The target is methylenetetrahydrofolate reductase from a Planctomycetota bacterium, possibly a single domain of the enzyme.

Target sequence: MFDPEALLRFLDEIGEIPIPVIAGIWPLASFRNATFLKNEVPGVVIPDAIMQRMEAAKTREDQLKTGIEIARESVERVRERVAGIQVSAPFGKVEIALGVIEG

Starting minibinder sequence: MRAFLHVQRGDSTVVFEIRDDTVTAVRSRSDDPRELVRLAFDVLRALARRRGVSPSGITAPIVVTPTPDGGYEVTLRARIRRQ

Here is the predicted structure of the unmutated complex.
């Protein structure tokens, strides 16, 4: 999930349903990672504003920080509407996913 | 809100639930049971580090079990207190 507003609109459309929703969160690790996902993975939609934020971060450290910040913003946006989140660790790097879950 | 950590490394996949002080492996699959153990230790150490808990103070049995499809799964429940 890279567009929390799309998820919120979907939840509004289906109304109150007794099935718990778990939002999938995939933190971006770099601008190159975001570009690959946007261009090579069918069905992935990454908003232009997110691509611009990732591109503006110049160092590897800043890109990681920015990717975690974006993911945490998405979590906060949907927190009150979902039963939970599942955060995937990019490249198996558990610290990135924990940065989203734990802060 | 419930929080799950999903990790995939090669053919090994584990999902951990992190709930307050408790970490539980809720879903897993691997052809290599040693990789399941490594993933479990990596998550426990990383979480303990973030919470300011000494890794030497964590005791959690890690059980690896064969699955009917010929692979392996891990069972884990650990407590890592918030500081």
């Amino acid at each position: 999930m890279f567009d929390p507003e799309a998820l919120l609109r979907f939840l509004d459309e289906i109304g109150e349903i007794p099935i718990p929703v778990i939002a999938g969160i995939w933190p971006l690790a770099s601008f190159r990672n975001a570009t690959f996902l946007k261009n090579e993975v069918p069905g992935v939609v990454i908003p232009d504003a997110i691509m611009q934020r990732m591109e503006a971060a110049k160092t590897r450290e800043d890109q990681l920080k920015t990717g975690i910040e974006i993911a945490r913003e998405s979590v906060e946006r949907v927190r009150e509407r979902v039963a939970g989140i599942q955060v995937s660790a990019p490249f198996g790097k558990v610290e990135i996913a924990l940065g989203v879950i734990e802060g | 809100m419930r929080a799950f950590l999903h990790v995939q490394r090669g053919d090994s996949t584990v999902v951990f639930e992190i709930r307050d002080d408790t970490v539980t492996a809720v879903r897993s699959r691997s052809d290599d049971p040693r990789e399941l153990v490594r993933l479990a230790f990596d998550v426990l150490r990383a979480l303990a580090r973030r919470r300011g808990v000494s890794p030497s103070g964590i005791t959690a049995p890690i059980v690896v079990t064969p699955t009917p499809d010929g692979g392996y799964e891990v069972t884990l429940r650990a407590r890592i207190r918030r500081q």

All structures and binding outcomes here are computational estimates, and none has been measured.

## Design 1: Met1→Thr

Replacing the binder's Met1 with threonine is predicted to weaken binding, so the starting design remains the reference, the best so far and the base for the next replacement. Met1, in the N-terminal loop, lies against target Arg79, Gly84 and Ile85. Threonine stays near Arg79 and Gly84 and hydrogen-bonds to the Arg79 backbone, but no longer reaches Ile85. The polar contact apparently cannot make up for methionine's long, greasy side chain.

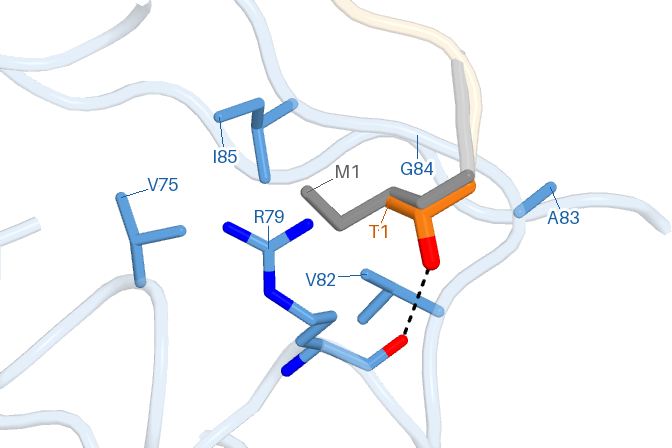
Met1→Thr near target Arg79, Gly84 and Ile85, with the old side chain gray, the new one orange and target residues blue. Only one of the repeated predictions is pictured each time, with dashes for its possible hydrogen bonds; some don't hold up in repeat predictions, and the text doesn't count them.

## Design 2: Leu5→Pro and Asp20→Gly

With Leu5→Pro and Asp20→Gly, predicted affinity falls, and both are dropped. Leu5, on the binder's first strand, rests against Ala97, Leu98 and Ile101 of a target helix. Proline loses Ala97 and, lacking a backbone NH, generally suits strands poorly. Loop position 20 has no steady target contact either way, so proline is the likelier cause, though the pair is not separated.

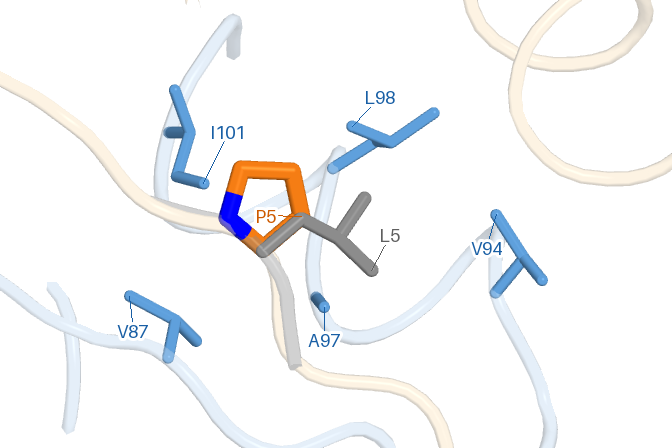
Leu5→Pro beside target Ala97, Leu98 and Ile101.

## Design 3: Ile18→Phe

Ile18→Phe gives a poorer predicted binder, and the reference stands. From the binder's second strand, Ile18 touches target Ile101. Phenylalanine keeps that contact and reaches target Leu98, but binder Leu47 loses its own hold on Leu98. The ring seems to compete with a neighbor for surface that is already covered.

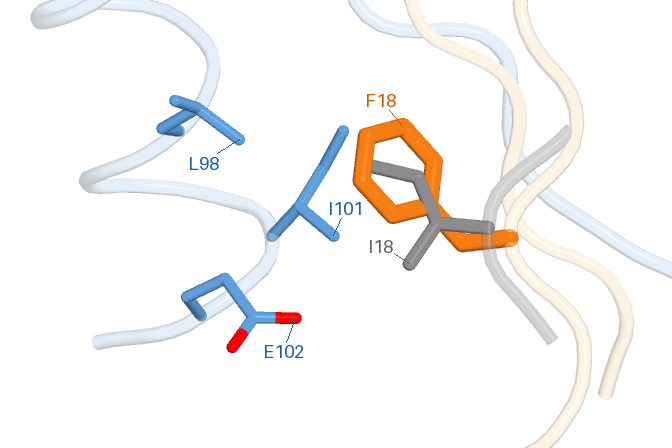
Ile18→Phe with target Leu98, Ile101 and Glu102.

## Design 4: Leu5→Tyr

Predicted binding is much weaker with Leu5→Tyr, which is discarded. Tyrosine meets the same target residues as leucine, Ala97, Leu98 and Ile101, while binder Ala3 gains contact with Ile101 and binder Ile18 loses it. These shifts hardly account for so large a drop. A bulky ring with a hydroxyl may simply fit this aliphatic patch badly.

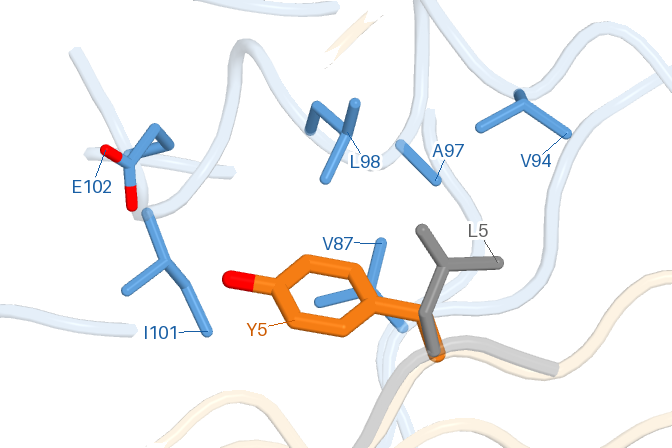
Leu5→Tyr among target Val94, Ala97, Leu98 and Ile101.

## Design 5: Val7→His and Arg38→Glu

Together, Val7→His and Arg38→Glu are predicted to strengthen binding, and this design becomes the reference. Histidine lies against target Gly92 and Val94, as valine did, while position 38, in the binder's first helix, has no steady target contact before or after. Binder Leu5 and Ala46 now touch target Val94, but binder Arg9 loses its hydrogen bond to the Gly92 backbone. Better coverage of Val94 might help, though neither replacement can be credited from this comparison.

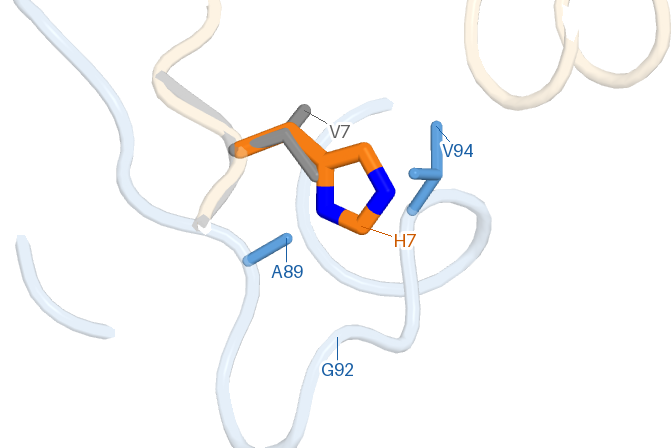
Val7→His near target Ala89, Gly92 and Val94.

## Design 6: Val15→Asn and Arg82→Met

Combining Val15→Asn with Arg82→Met makes predicted affinity fall sharply, and neither is kept. On the second strand, Val15 only grazes target Gln86, whereas asparagine hydrogen-bonds to it. Near the binder's C-terminus, however, methionine gives up the salt bridge from Arg82 to target Glu102. Binder His6 also lets go of target Ser88, and binder Leu5 of target Val94. These losses plausibly outweigh the new bond.

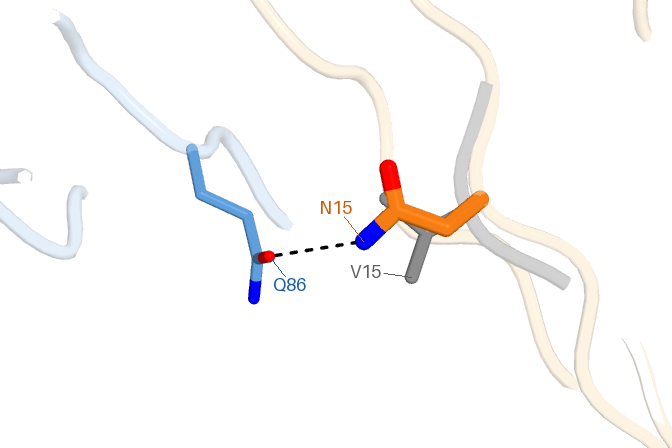
Val15→Asn beside target Gln86.

## Design 7: Arg2→Ala and Val15→Ile

The pair Arg2→Ala and Val15→Ile is predicted to impair binding, leaving the reference unchanged. Binder position 2 hydrogen-bonds to target Ala83 and Ile85 from backbone to backbone, which alanine does equally well. Isoleucine at 15 skims target Gln86 just as valine does. The contacts offer no explanation for the decline.

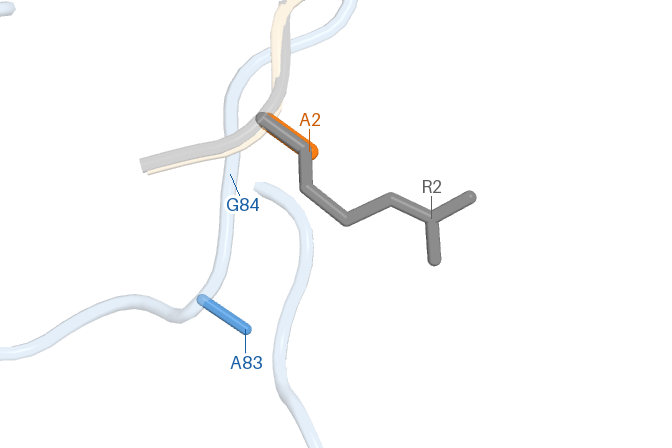
Arg2→Ala next to target Ala83 and Gly84.

## Design 8: Phe4→Ile and Arg50→Leu

Phe4→Ile with Arg50→Leu yields a far poorer predicted binder and is set aside. Phe4, on the first strand, covers target Ile22 and Gln86 and pairs its backbone with Ile85 and Val87. Isoleucine keeps everything except Ile22. In the binder helix, leucine preserves Arg50's packing against target Leu98 and Glu102, but cannot form its salt bridge to Glu95 or its hydrogen bond to the Gly103 backbone. Either replacement could be costly, and binder Arg2 also comes unpaired from target Ala83.

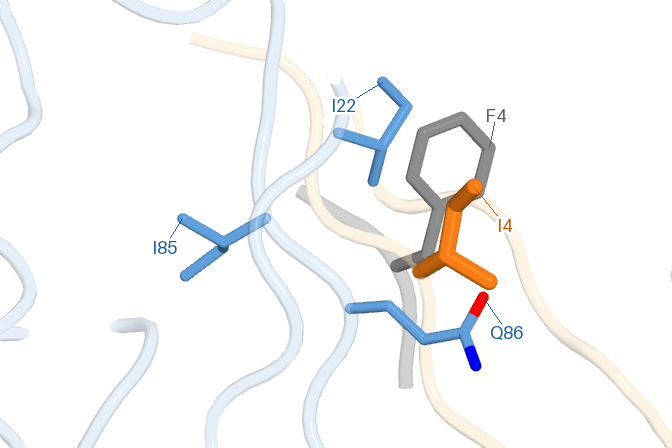
Phe4→Ile with target Ile22, Ile85 and Gln86.

## Design 9: Met1→Asn and Ala46→Gln

When Met1→Asn accompanies Ala46→Gln, predicted binding is much weaker, so the reference holds. Like threonine, asparagine hydrogen-bonds to the backbone of target Arg79, but it gives up methionine's packing altogether. Glutamine, in the binder helix, stays on target Val94 and bonds to the Glu95 backbone, while binder Arg50 loses its salt bridge to Glu95. The result fits a preference for nonpolar reach at position 1, although Gln46 may share the blame.

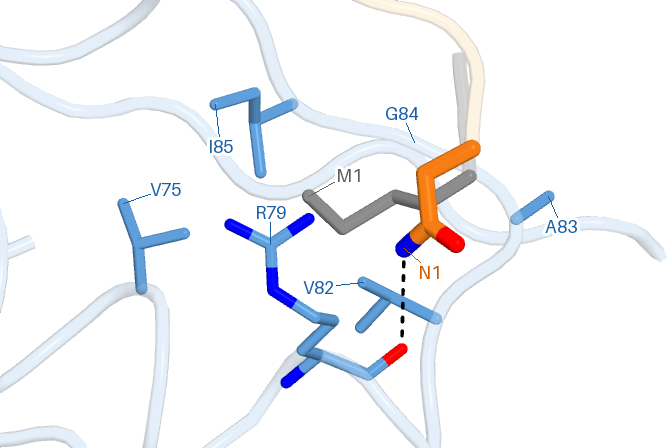
Met1→Asn near target Arg79, Gly84 and Ile85.

## Design 10: Arg2→Ala and His6→Arg

Predicted affinity falls with Arg2→Ala and His6→Arg, and neither goes forward. Ala2 again keeps its backbone bonds. Arginine at binder position 6 preserves the strand pairing with target Val87 and Ala89 and the contact with Gln86, but loses histidine's packing and hydrogen bond with Ser88. A compact polar ring may suit that serine better, though Ala2 also featured in an earlier decline and could contribute.

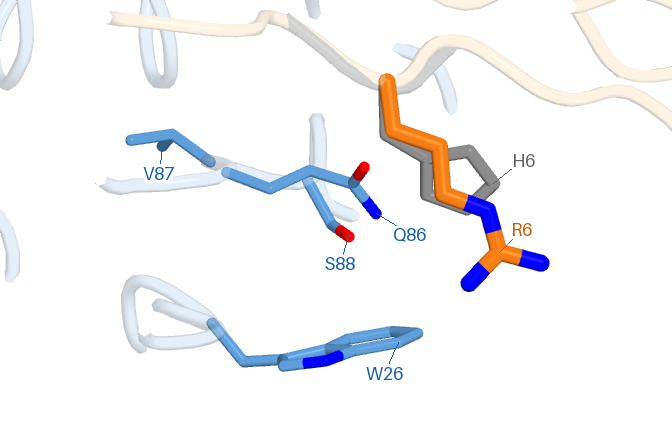
His6→Arg with target Trp26, Gln86, Val87 and Ser88.

## Design 11: Phe4→Lys

On its own, Phe4→Lys is predicted to weaken binding severely and is rejected. The binder can no longer be placed reliably on the target, so there are no new contacts to interpret. Presumably a flexible, charged side chain is a poor substitute for the ring covering hydrophobic target Ile22.

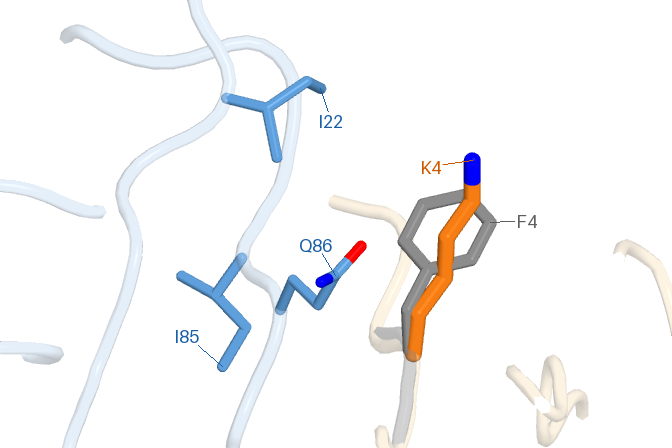
Phe4→Lys near target Ile22, Ile85 and Gln86.

## Design 12: Arg34→Asp

Arg34→Asp makes a better predicted binder and joins His7 and Glu38 in the new reference. Neither side chain touches the target steadily, and the contacts do not explain the gain. Position 34 lies early in the binder's first helix, where an acidic residue generally suits the helix dipole, so an effect on the binder's own fold is one possibility.

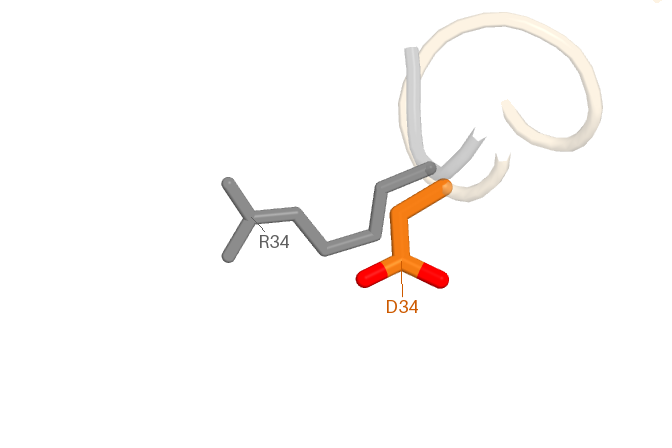
Arg34→Asp, with no target residue close enough to be drawn.

## Design 13: Ala3→Val and Leu5→Ala

With Ala3→Val and Leu5→Ala, predicted affinity falls steeply, and the reference is retained. Valine settles against target Ile85 and Ile101, which Ala3 only brushes. Alanine at 5, though, loses target Val94 and Leu98 and hardly reaches Ala97 or Ile101. Binder His7 and Gln8 gain hydrogen bonds to the target backbone, but binder Phe4 leaves target Ile22 and His6 loses its bond to Ser88. Removing leucine's bulk probably unsettles the whole strand.

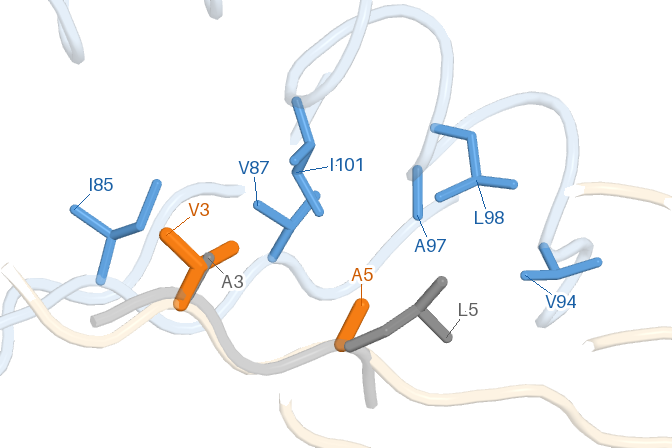
Leu5→Ala and Ala3→Val among target Ile85, Val87, Val94, Ala97, Leu98 and Ile101.

## Design 14: His7→Val

His7→Val, a return to the starting residue, is predicted to improve binding and sets a new reference. Valine touches target Ala89 as well as Gly92 and Val94. Binder Arg9 regains its bond to the Gly92 backbone, and binder Arg49 forms a salt bridge with target Glu95. The gain comes even though binder Leu5 leaves Val94 and binder Arg50 approaches the like-charged target Arg72. Valine seems the better fit against this loop, suggesting that design 5 owed its advantage to Glu38.

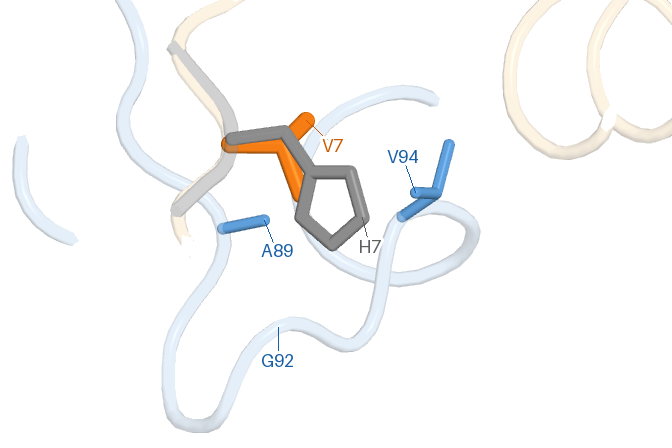
His7→Val beside target Ala89, Gly92 and Val94.

## Design 15: Val15→Ile and Arg82→Pro

Val15→Ile plus Arg82→Pro is predicted to impair binding greatly, and both are left behind. Ile15 still makes only glancing contact with target Gln86. Proline removes the salt bridge to target Glu102, and binder Leu5 slips off target Ala97 and Leu98. Both designs lacking Arg82 fare much worse, which points to that salt bridge, although each also alters position 15.

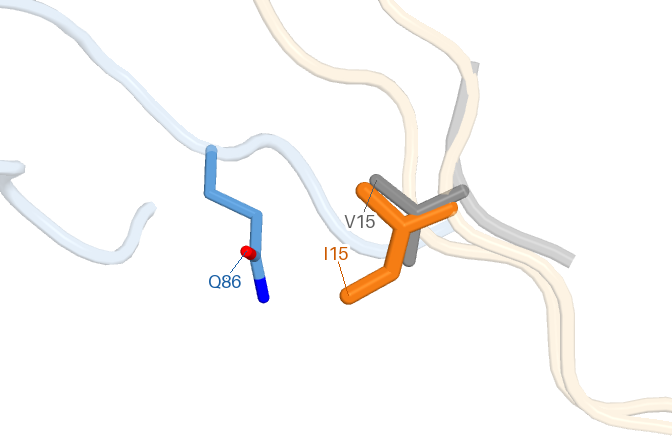
Val15→Ile next to target Gln86.

## Design 16: Phe4→Asp

Predicted binding is far weaker with Phe4→Asp, so the reference stays. Aspartate keeps the backbone bonds to target Ile85 and Val87 and the contact with Gln86, but abandons Ile22. Binder Leu5 also loses target Ala97, and binder Ala46 loses target Val94. Strand pairing alone appears insufficient without a large nonpolar side chain here.

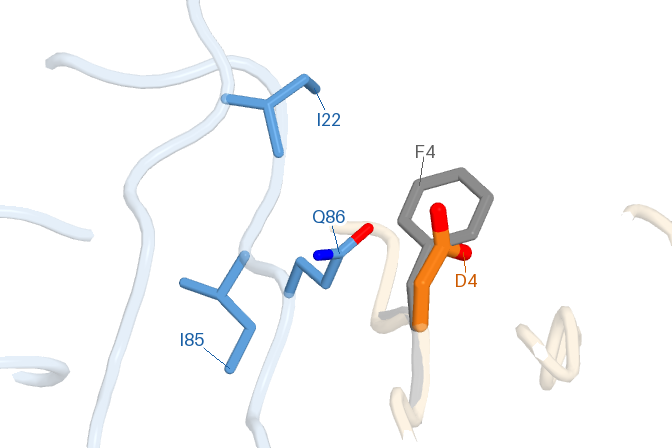
Phe4→Asp with target Ile22, Ile85 and Gln86.

## What the target asks of a binder

The best design overall is design 14, a far better predicted binder than the start, with a confidently modelled interface. It differs only by Arg34→Asp and Arg38→Glu, neither of which steadily contacts the target.

Final sequence: MRAFLHVQRGDSTVVFEIRDDTVTAVRSRSDDPDELVELAFDVLRALARRRGVSPSGITAPIVVTPTPDGGYEVTLRARIRRQ

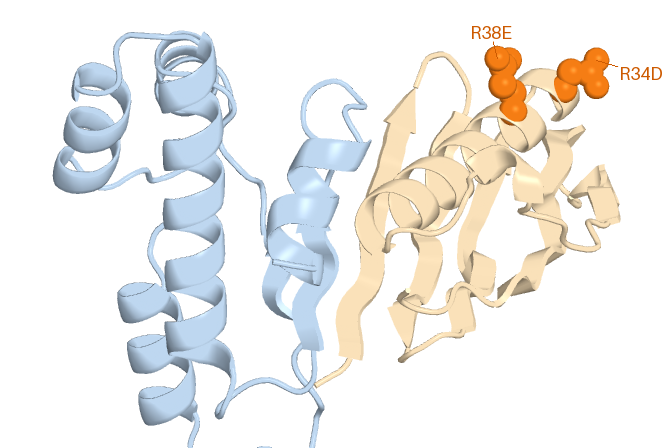
The whole final complex, with the target pale blue, the binder pale orange and the side chains that differ from the start as orange spheres.

The predictions favor a binder strand whose positions 2, 4 and 6 pair with the target backbone from Ala83 to Ala89. Along it, they favor a long nonpolar side chain at 1 reaching target Ile85, phenylalanine at 4 over Ile22, and valine at 7 against Ala89, Gly92 and Val94. Leucine at 5 and isoleucine at 18 suit the target's Ala97, Leu98 and Ile101 patch, where medium-sized aliphatic side chains do better than aromatic rings. Histidine at 6 appears to suit target Ser88, though it is never varied alone.

Around this core, the favored design sets binder Arg49 against target Glu95, Arg51 and Arg82 against Glu102, and Arg50 against the backbone of Leu98 and Gly103. Support for Arg50 and Arg82 comes from paired replacements, and Arg49 and Arg51 are untested. Away from the interface, acidic residues at binder positions 34 and probably 38 are favored, for reasons that remain unclear.

The predictions argue against charge at binder position 4, aromatic bulk at 5 or 18, shrinking Leu5, and trading nonpolar packing or a salt bridge for an extra hydrogen bond.